How can an antibody grip a surface where oily side chains, charged groups and exposed backbone lie side by side? Covering the first risks stripping water from the others without giving them a new partner. That is the problem posed by this site on a lipoyl-binding domain-containing protein from Bacteroidota.

The target sequence, possibly a single domain, is: MKYDILVTEQGEYKTTFSRKYLIRKNYAPLNIKNVISAIPGTIIKLNIALKDEVAEGDVLLELDAMKMHNKILAPMSGIIKSIHVTEGVRVPKNFLMVEFE

The starting antibody Fv is: VH: QVQLKQSGAELVRPGASVKLSCKASGYTFTDDDINWLKKRPGQGLEWIARITPETDRIYYNENFKDKATLTAEKSSSNVYMQLSSLTSEDSAVYFCARGQYDPDDYWISRMDVWGTGTTVTVSS VL: DIVMTQSQKFMSTSGGDRVSITCKTSQNVYNLVAWFQQKPGQSPKLLIYSASNRHTGVSDRFTGSGSGTEFIFTISYAQSEDLADYFCHQDFKFPLTFGAGTKLELK

The predicted pose of the binder on its target:
Amino acid sequence: MKYDILVTEQGEYKTTFSRKYLIRKNYAPLNIKNVISAIPGTIIKLNIALKDEVAEGDVLLELDAMKMHNKILAPMSGIIKSIHVTEGVRVPKNFLMVEFE
Amino acid sequence: QVQLKQSGAELVRPGASVKLSCKASGYTFTDDDINWLKKRPGQGLEWIARITPETDRIYYNENFKDKATLTAEKSSSNVYMQLSSLTSEDSAVYFCARGQYDPDDYWISRMDVWGTGTTVTVSS
Amino acid sequence: DIVMTQSQKFMSTSGGDRVSITCKTSQNVYNLVAWFQQKPGQSPKLLIYSASNRHTGVSDRFTGSGSGTEFIFTISYAQSEDLADYFCHQDFKFPLTFGAGTKLELK
């Protein structure tokens, strides 16, 4: 299962790029190991630490964006390789926040 | 027309508590945040906390977590800050300031409107 | 905490000259720096936000520049009404922090 996290005013959604795009580029899957911000916001809670084992759907962190409390969910089960944010930090759009091993 | 009206000066004894108010007018109260700040003579501004009235989320400066408590009252467009266990170090001018977010780019935020300040004097 | 350093505590003007104030940050704050003016007995007034954007109604004599860890605030033609304290502020990371200020005085 391969998808990106889409953060909206109503919450978070999992999505995929179109199959036509993926077939034409190469056969490497989308890198779901990279959790990026879909919109700018402030990190208000960080629920993980380095080397934590998490399950798909676990809340990794919470983002205050568009006056909404947005939960960023784990796109896969796995181990947290790196964390590029801390609580109280503002992130721009398309910022790499968390990496899986 | 956007205004933040702050309560009047306070003369208080050590160990007491005081509750300061900041009334917003001229905009939709729940659209923006309110910050509280402390200014002592000869020192820079210190940020105390930010409250988001729409959600009641509050971020405190760790140095003020045991000193300040923020609340918001949506019906009256008021934000309150209670300062507890007052000492002479709490004597200062306290400001409230609106934290305005650009509706088209939440990366842009600014303290664009300030109250006139409330002087708190803790007697020795 | 992110330390905001204004190396000049005081600056002097004869009027009509260009005045520049530097603010250095202890870590990258991107463009999330604002500049404020404060006169004695008054509340701070926002002049510049997001490093280089003038707030509504602010004279074009005031400009800001910089990104990352170094920011500059400039008054093109200093006037008597510009005598005040000027300080930088970062809105990147909690706790929000301020520079200690630079007082602009008449020479």

All structures and outcomes here are computed predictions, with no measured affinities behind them. Numbering runs sequentially along each chain. Binder residues are marked heavy or light, and all others belong to the target. Each round modifies the incumbent, the best design so far.

Heavy R57, in CDR-H2, rests against target I44 and hydrogen-bonds to H69. What does heavy R57Y do?

It is predicted to impair binding. No reliable pose emerges, so the lost hydrogen bond is only a possible cause.

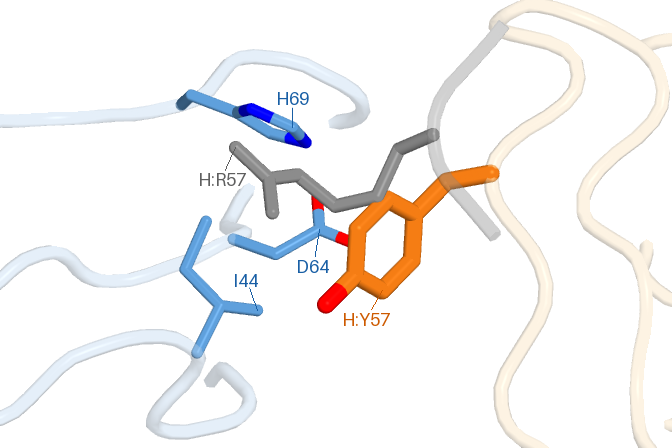
Heavy R57Y is shown with the old side chain gray, the new one orange, and target I44, D64 and H69 blue. Here and below, any dashes link polar atoms that lie close in one sampled model; a bond that most other predictions lack is treated as absent in the text.

Heavy Y106, in CDR-H3, covers target A65 and M66 and forms a backbone hydrogen bond with R90, while heavy D32 has no stable contact. What follows from heavy D32I with heavy Y106N?

Predicted binding is about level, and the incumbent stays. The pose shifts, leaving heavy N106 grazing target P92, K93 and N94. Heavy Y101 and heavy I108 reach P40, perhaps offsetting lost hydrogen bonds to H69 and R90.

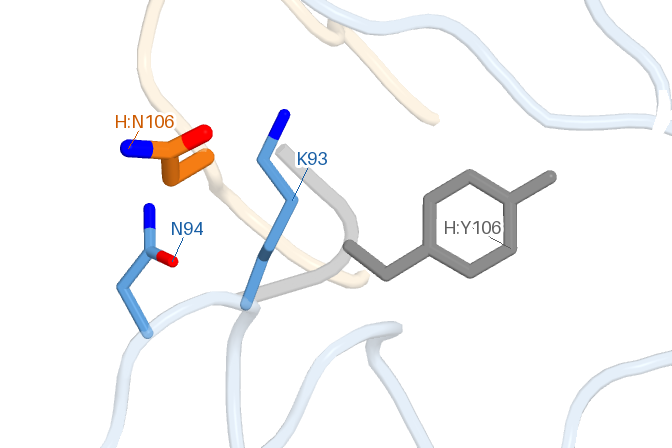
Heavy Y106N appears near target K93 and N94, with the old binder laid onto the new pose.

Light L32 and light F92 flank target R90; the latter also touches V89 and bonds to R90 backbone to backbone. How do light L32W and light F92M fare alongside heavy R57W, at the I44 and H69 contact?

Together they impair predicted binding. The pose is uncertain, and although two tryptophans might crowd the interface, no single substitution can be blamed.

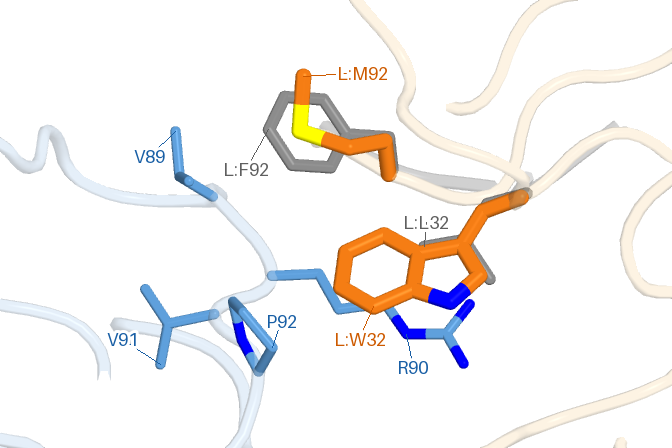
Light F92M and light L32W are drawn with target V89, R90, V91 and P92.

Light D91, in CDR-L3, forms a salt bridge with target R90. What if light D91K accompanies heavy Y106W, which enlarges the ring over A65 and M66?

The pair is predicted to impair binding. There is no dependable structure, but repulsion between the lysine and R90 is a reasonable suspect.

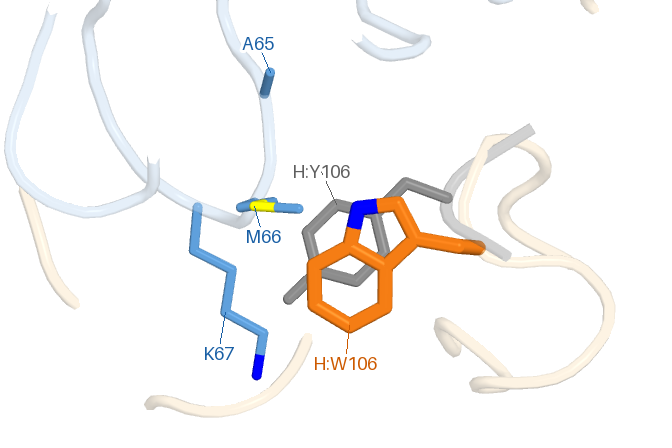
Heavy Y106W is overlaid on the earlier pose beside target A65, M66 and K67.

Heavy W107 spans target P40, R90, V91 and P92, light Y30 brushes F95, and light K93 meets V89. What comes of heavy W107D, light Y30W and light K93S?

Impaired binding is the prediction, with no settled pose. A small charged aspartate probably cannot replace the broad indole ring, though the other substitutions may contribute.

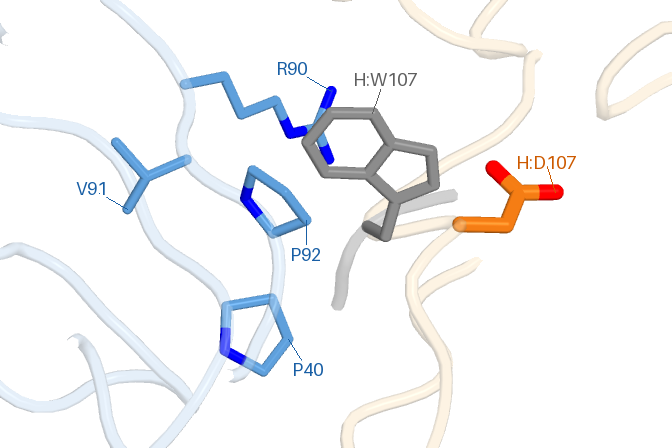
Heavy W107D is shown with target P40, R90, V91 and P92.

In CDR-H2, heavy T55 skims target K67 and heavy Y59 leans on I44. How does trimming them, through heavy T55S and heavy Y59A, turn out?

Predicted binding hardly moves, and neither substitution is kept. These side chains may be dispensable, but the pose is too uncertain to explain why.

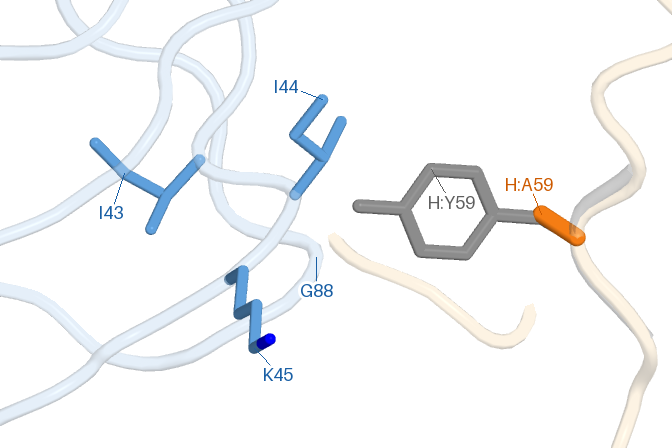
Heavy Y59A is overlaid on the earlier pose near target I43, I44, K45 and G88.

Heavy D31, in CDR-H1, pairs with the charge of target K67. What happens with heavy D31G, plus heavy Y106R at the A65 and M66 contact and light L32I beside R90?

This set is predicted to impair binding and yields no trustworthy pose. Removing an acid and adding a base plausibly suits the neighborhood of K67 poorly.

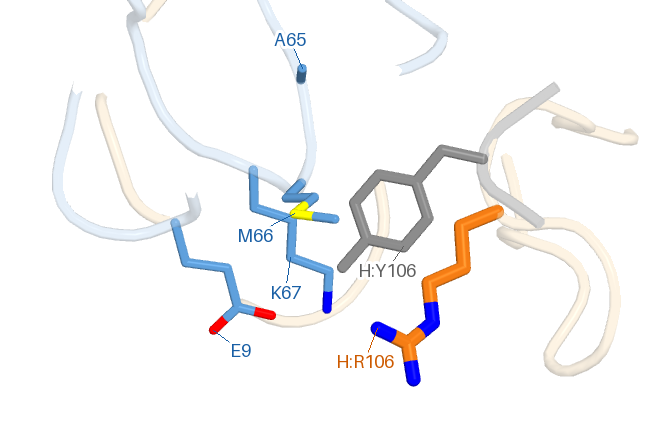
Heavy Y106R is placed on the earlier pose with target E9, A65, M66 and K67.

Target R90 is held by heavy W107 and light D91 and lightly touched by heavy S109. What is the effect of heavy W107L, heavy S109W and light D91W?

Binding is expected to be impaired. The new contacts cannot be assigned, but the added tryptophans presumably fail to make up for the original ring and salt bridge.

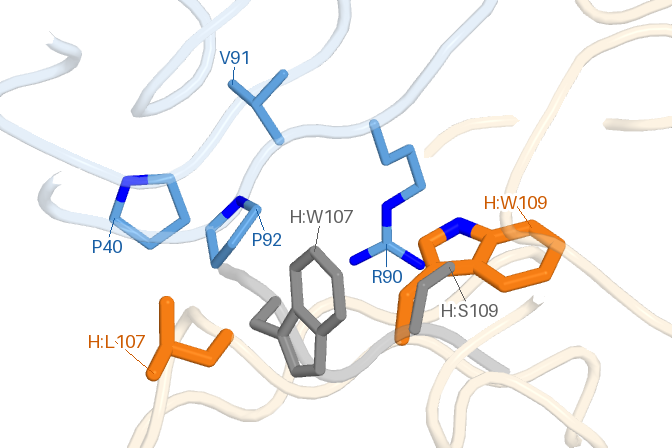
Heavy W107L and heavy S109W are overlaid on the earlier pose by target P40, R90, V91 and P92.

Heavy D33 has no lasting target contact. What if heavy D33P joins heavy R57Y, at I44 and H69, and heavy Y106L, at A65 and M66?

The trio is predicted to improve binding greatly and becomes the incumbent. In a shifted pose, heavy Y57 lies against I44 and H69, and heavy L106 against P40 and M66. Heavy R50 gains a salt bridge to D64, and light F94 reaches T42. Since heavy R57Y alone is unfavorable, context matters: the substitutions may together seat the binder better on the nonpolar patches.

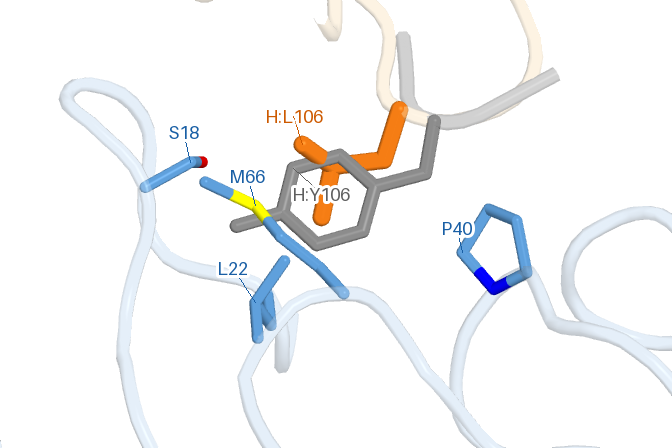
Heavy Y106L appears with target S18, L22, P40 and M66, the old binder laid onto the new pose.

Heavy D31 still pairs with target K67, and heavy Y101 now touches M66. Where do heavy D31R and heavy Y101P lead?

They are predicted to impair binding severely. With no reliable pose, the likely causes are repulsion from K67 and a proline that removes a ring and constrains CDR-H3.

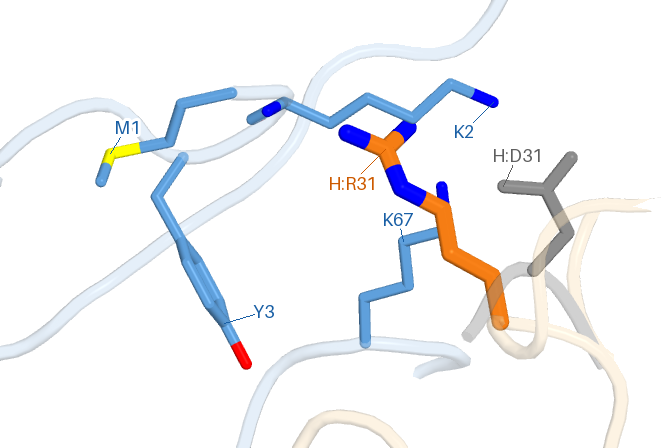
Heavy D31R is set on the earlier pose near target M1, K2, Y3 and K67.

Heavy G99, in CDR-H3, makes no persistent contact with the target. What does heavy G99V bring?

It improves predicted binding and is carried forward. The valine makes no persistent contact either, but heavy W107 regains P40 while heavy R50 loses its bridge to D64. These contacts do not clearly explain the gain; replacing a flexible glycine may steady the loop.

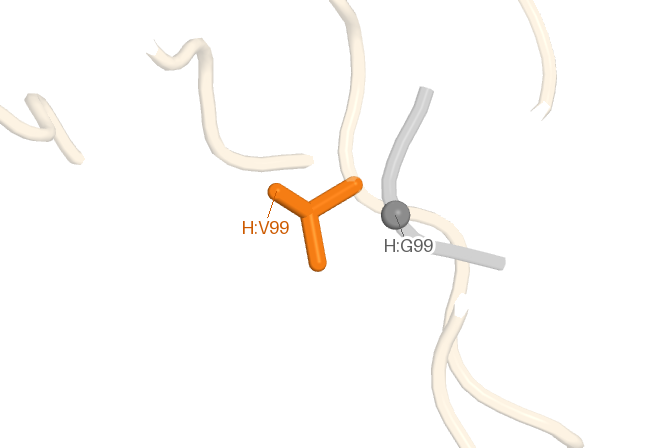
Heavy G99V is shown with no target residue close enough to draw.

Heavy L106 sits against target P40 and M66, with a backbone hydrogen bond to R90. How does heavy L106F compare?

Phenylalanine is predicted to impair binding. It keeps the same contacts, so they offer no explanation, though branched leucine may fit this surface better than a flat ring.

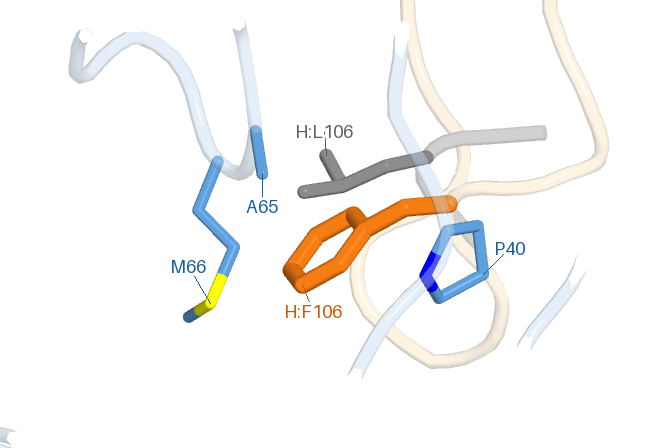
Heavy L106F is drawn beside target P40, A65 and M66.

Heavy Y57 covers target I44 and H69 and hydrogen-bonds to the I44 backbone. What results from heavy Y57D, with light L32F at R90 and light F92Y at V89?

Predicted binding is sharply impaired. Both light positions keep their contacts. Heavy D57 bonds to H69 but leaves I44 and lies near the like charge of D64, while heavy L106 loses P40 and its bond to R90. The aspartate is the likeliest cause, though it is not tested alone.

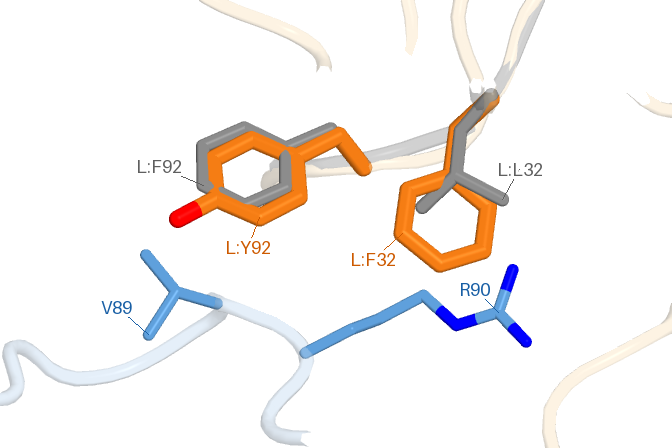
Light F92Y and light L32F appear with target V89 and R90, the old binder laid onto the new pose.

Heavy Y57F removes the hydroxyl from the ring at target I44 and H69, and light K93L replaces the lysine touching V89. How does this pair do?

It is predicted to improve binding, and both substitutions enter the incumbent. Heavy F57 retains I44 and H69 without the hydrogen bond, and light L93 covers G88 as well as V89. Heavy E54 meets K67, while heavy L106 loses its bond to R90. Nonpolar fit seems to outweigh the lost bonds, but the credit cannot be divided.

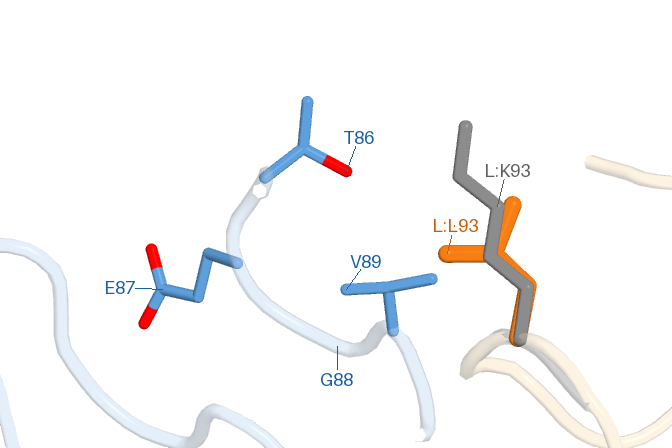
Light K93L is shown with target T86, E87, G88 and V89.

Heavy W107 lies across target P40 and R90 through P92, while light F92 and light L93 share V89. What about heavy W107E, light F92V and light L93W?

A large impairment of binding is predicted, without a credible pose. Every set that replaces heavy W107 has lost ground, suggesting that its broad ring matters.

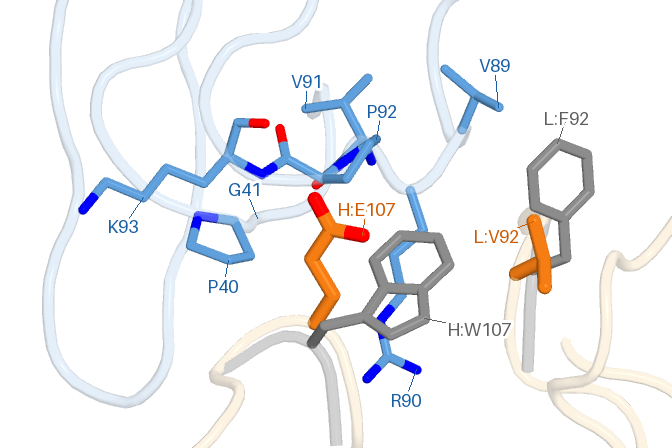
Heavy W107E and light F92V are overlaid on the earlier pose near target P40, G41 and V89 through K93.

Heavy D31 holds its salt bridge to target K67. What does heavy D31S do on its own?

The substitution is predicted to impair binding. Serine still touches K67 but cannot pair with its charge, and heavy T52 and heavy E54 lose contact with it. This points to a need for the acid, consistent with the glycine and arginine rounds.

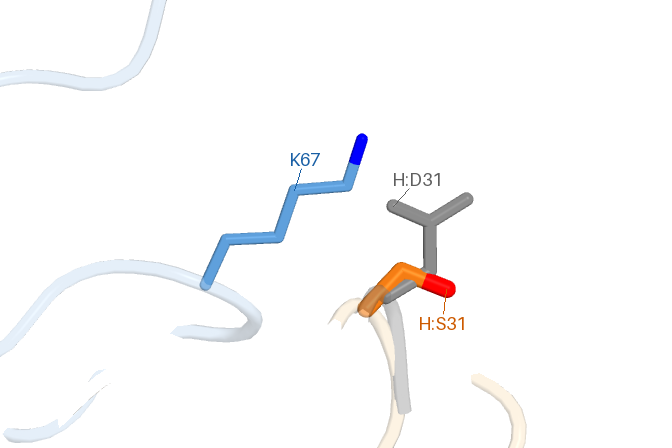
Heavy D31S appears beside target K67, with the old binder laid onto the new pose.

Heavy Y59 rests on target I44. What difference does heavy Y59W make?

Predicted binding is essentially unchanged, so tyrosine stays. Tryptophan keeps I44 and reaches E87 and G88, but, as the alanine round also suggests, size here seems to matter little.

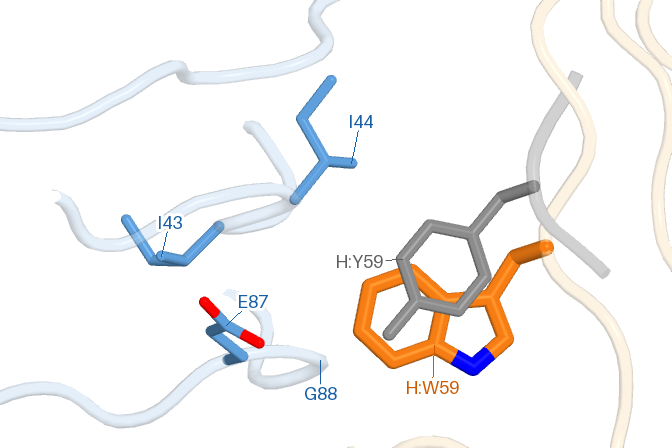
Heavy Y59W is drawn with target I43, I44, E87 and G88.

Light D91 pairs with target R90, while light F94 touches T42 and G88 and bonds to the G88 backbone. How do light D91S and light F94L fare?

They are predicted to impair binding. Leucine preserves its position's contacts, whereas serine offers R90 a hydrogen bond without a salt bridge. The missing charge is the more probable cause, although neither substitution is isolated.

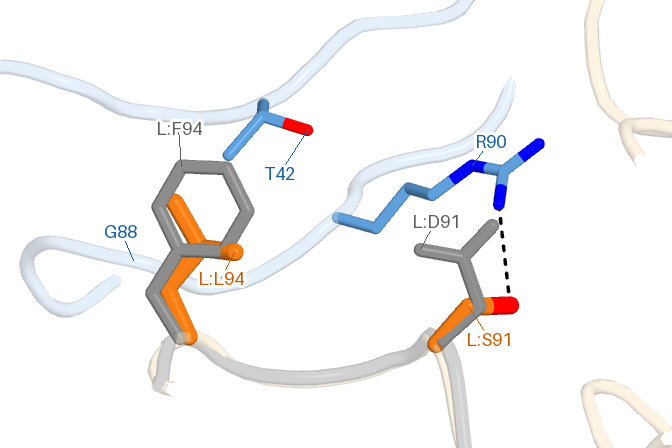
Light F94L and light D91S are shown with target T42, G88 and R90.

The best design overall comes from round 14 and is predicted to bind far better than the start. It carries heavy D33P, heavy R57F, heavy G99V, heavy Y106L and light K93L.

Its sequence is: VH: QVQLKQSGAELVRPGASVKLSCKASGYTFTDDPINWLKKRPGQGLEWIARITPETDFIYYNENFKDKATLTAEKSSSNVYMQLSSLTSEDSAVYFCARVQYDPDDLWISRMDVWGTGTTVTVSS VL: DIVMTQSQKFMSTSGGDRVSITCKTSQNVYNLVAWFQQKPGQSPKLLIYSASNRHTGVSDRFTGSGSGTEFIFTISYAQSEDLADYFCHQDFLFPLTFGAGTKLELK

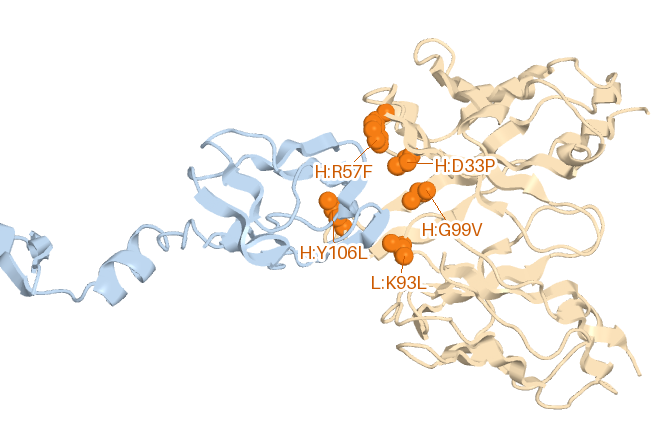
The final complex shows the target in pale blue and the binder in pale orange, with side chains that differ from the start as orange spheres.

For this target, the predictions favor acids facing the site's basic residues: heavy D31 at K67 and light D91 at R90. They favor a broad ring at heavy W107, across P40 and R90 through P92, while light F92 and light F94 make backbone hydrogen bonds to the target strand at R90 and G88.

Around that core, they favor well-fitting nonpolar side chains: phenylalanine at heavy 57 over I44 and H69, leucine at heavy 106 over P40 and M66, and leucine at light 93 over G88 and V89, each adopted in combination with other substitutions. Valine at heavy 99 helps without steady target contact, and heavy 59 appears tolerant. The changes to avoid are neutralizing or reversing either acid, replacing heavy W107, placing an acid at heavy 57 near target D64, and exchanging heavy L106 for phenylalanine.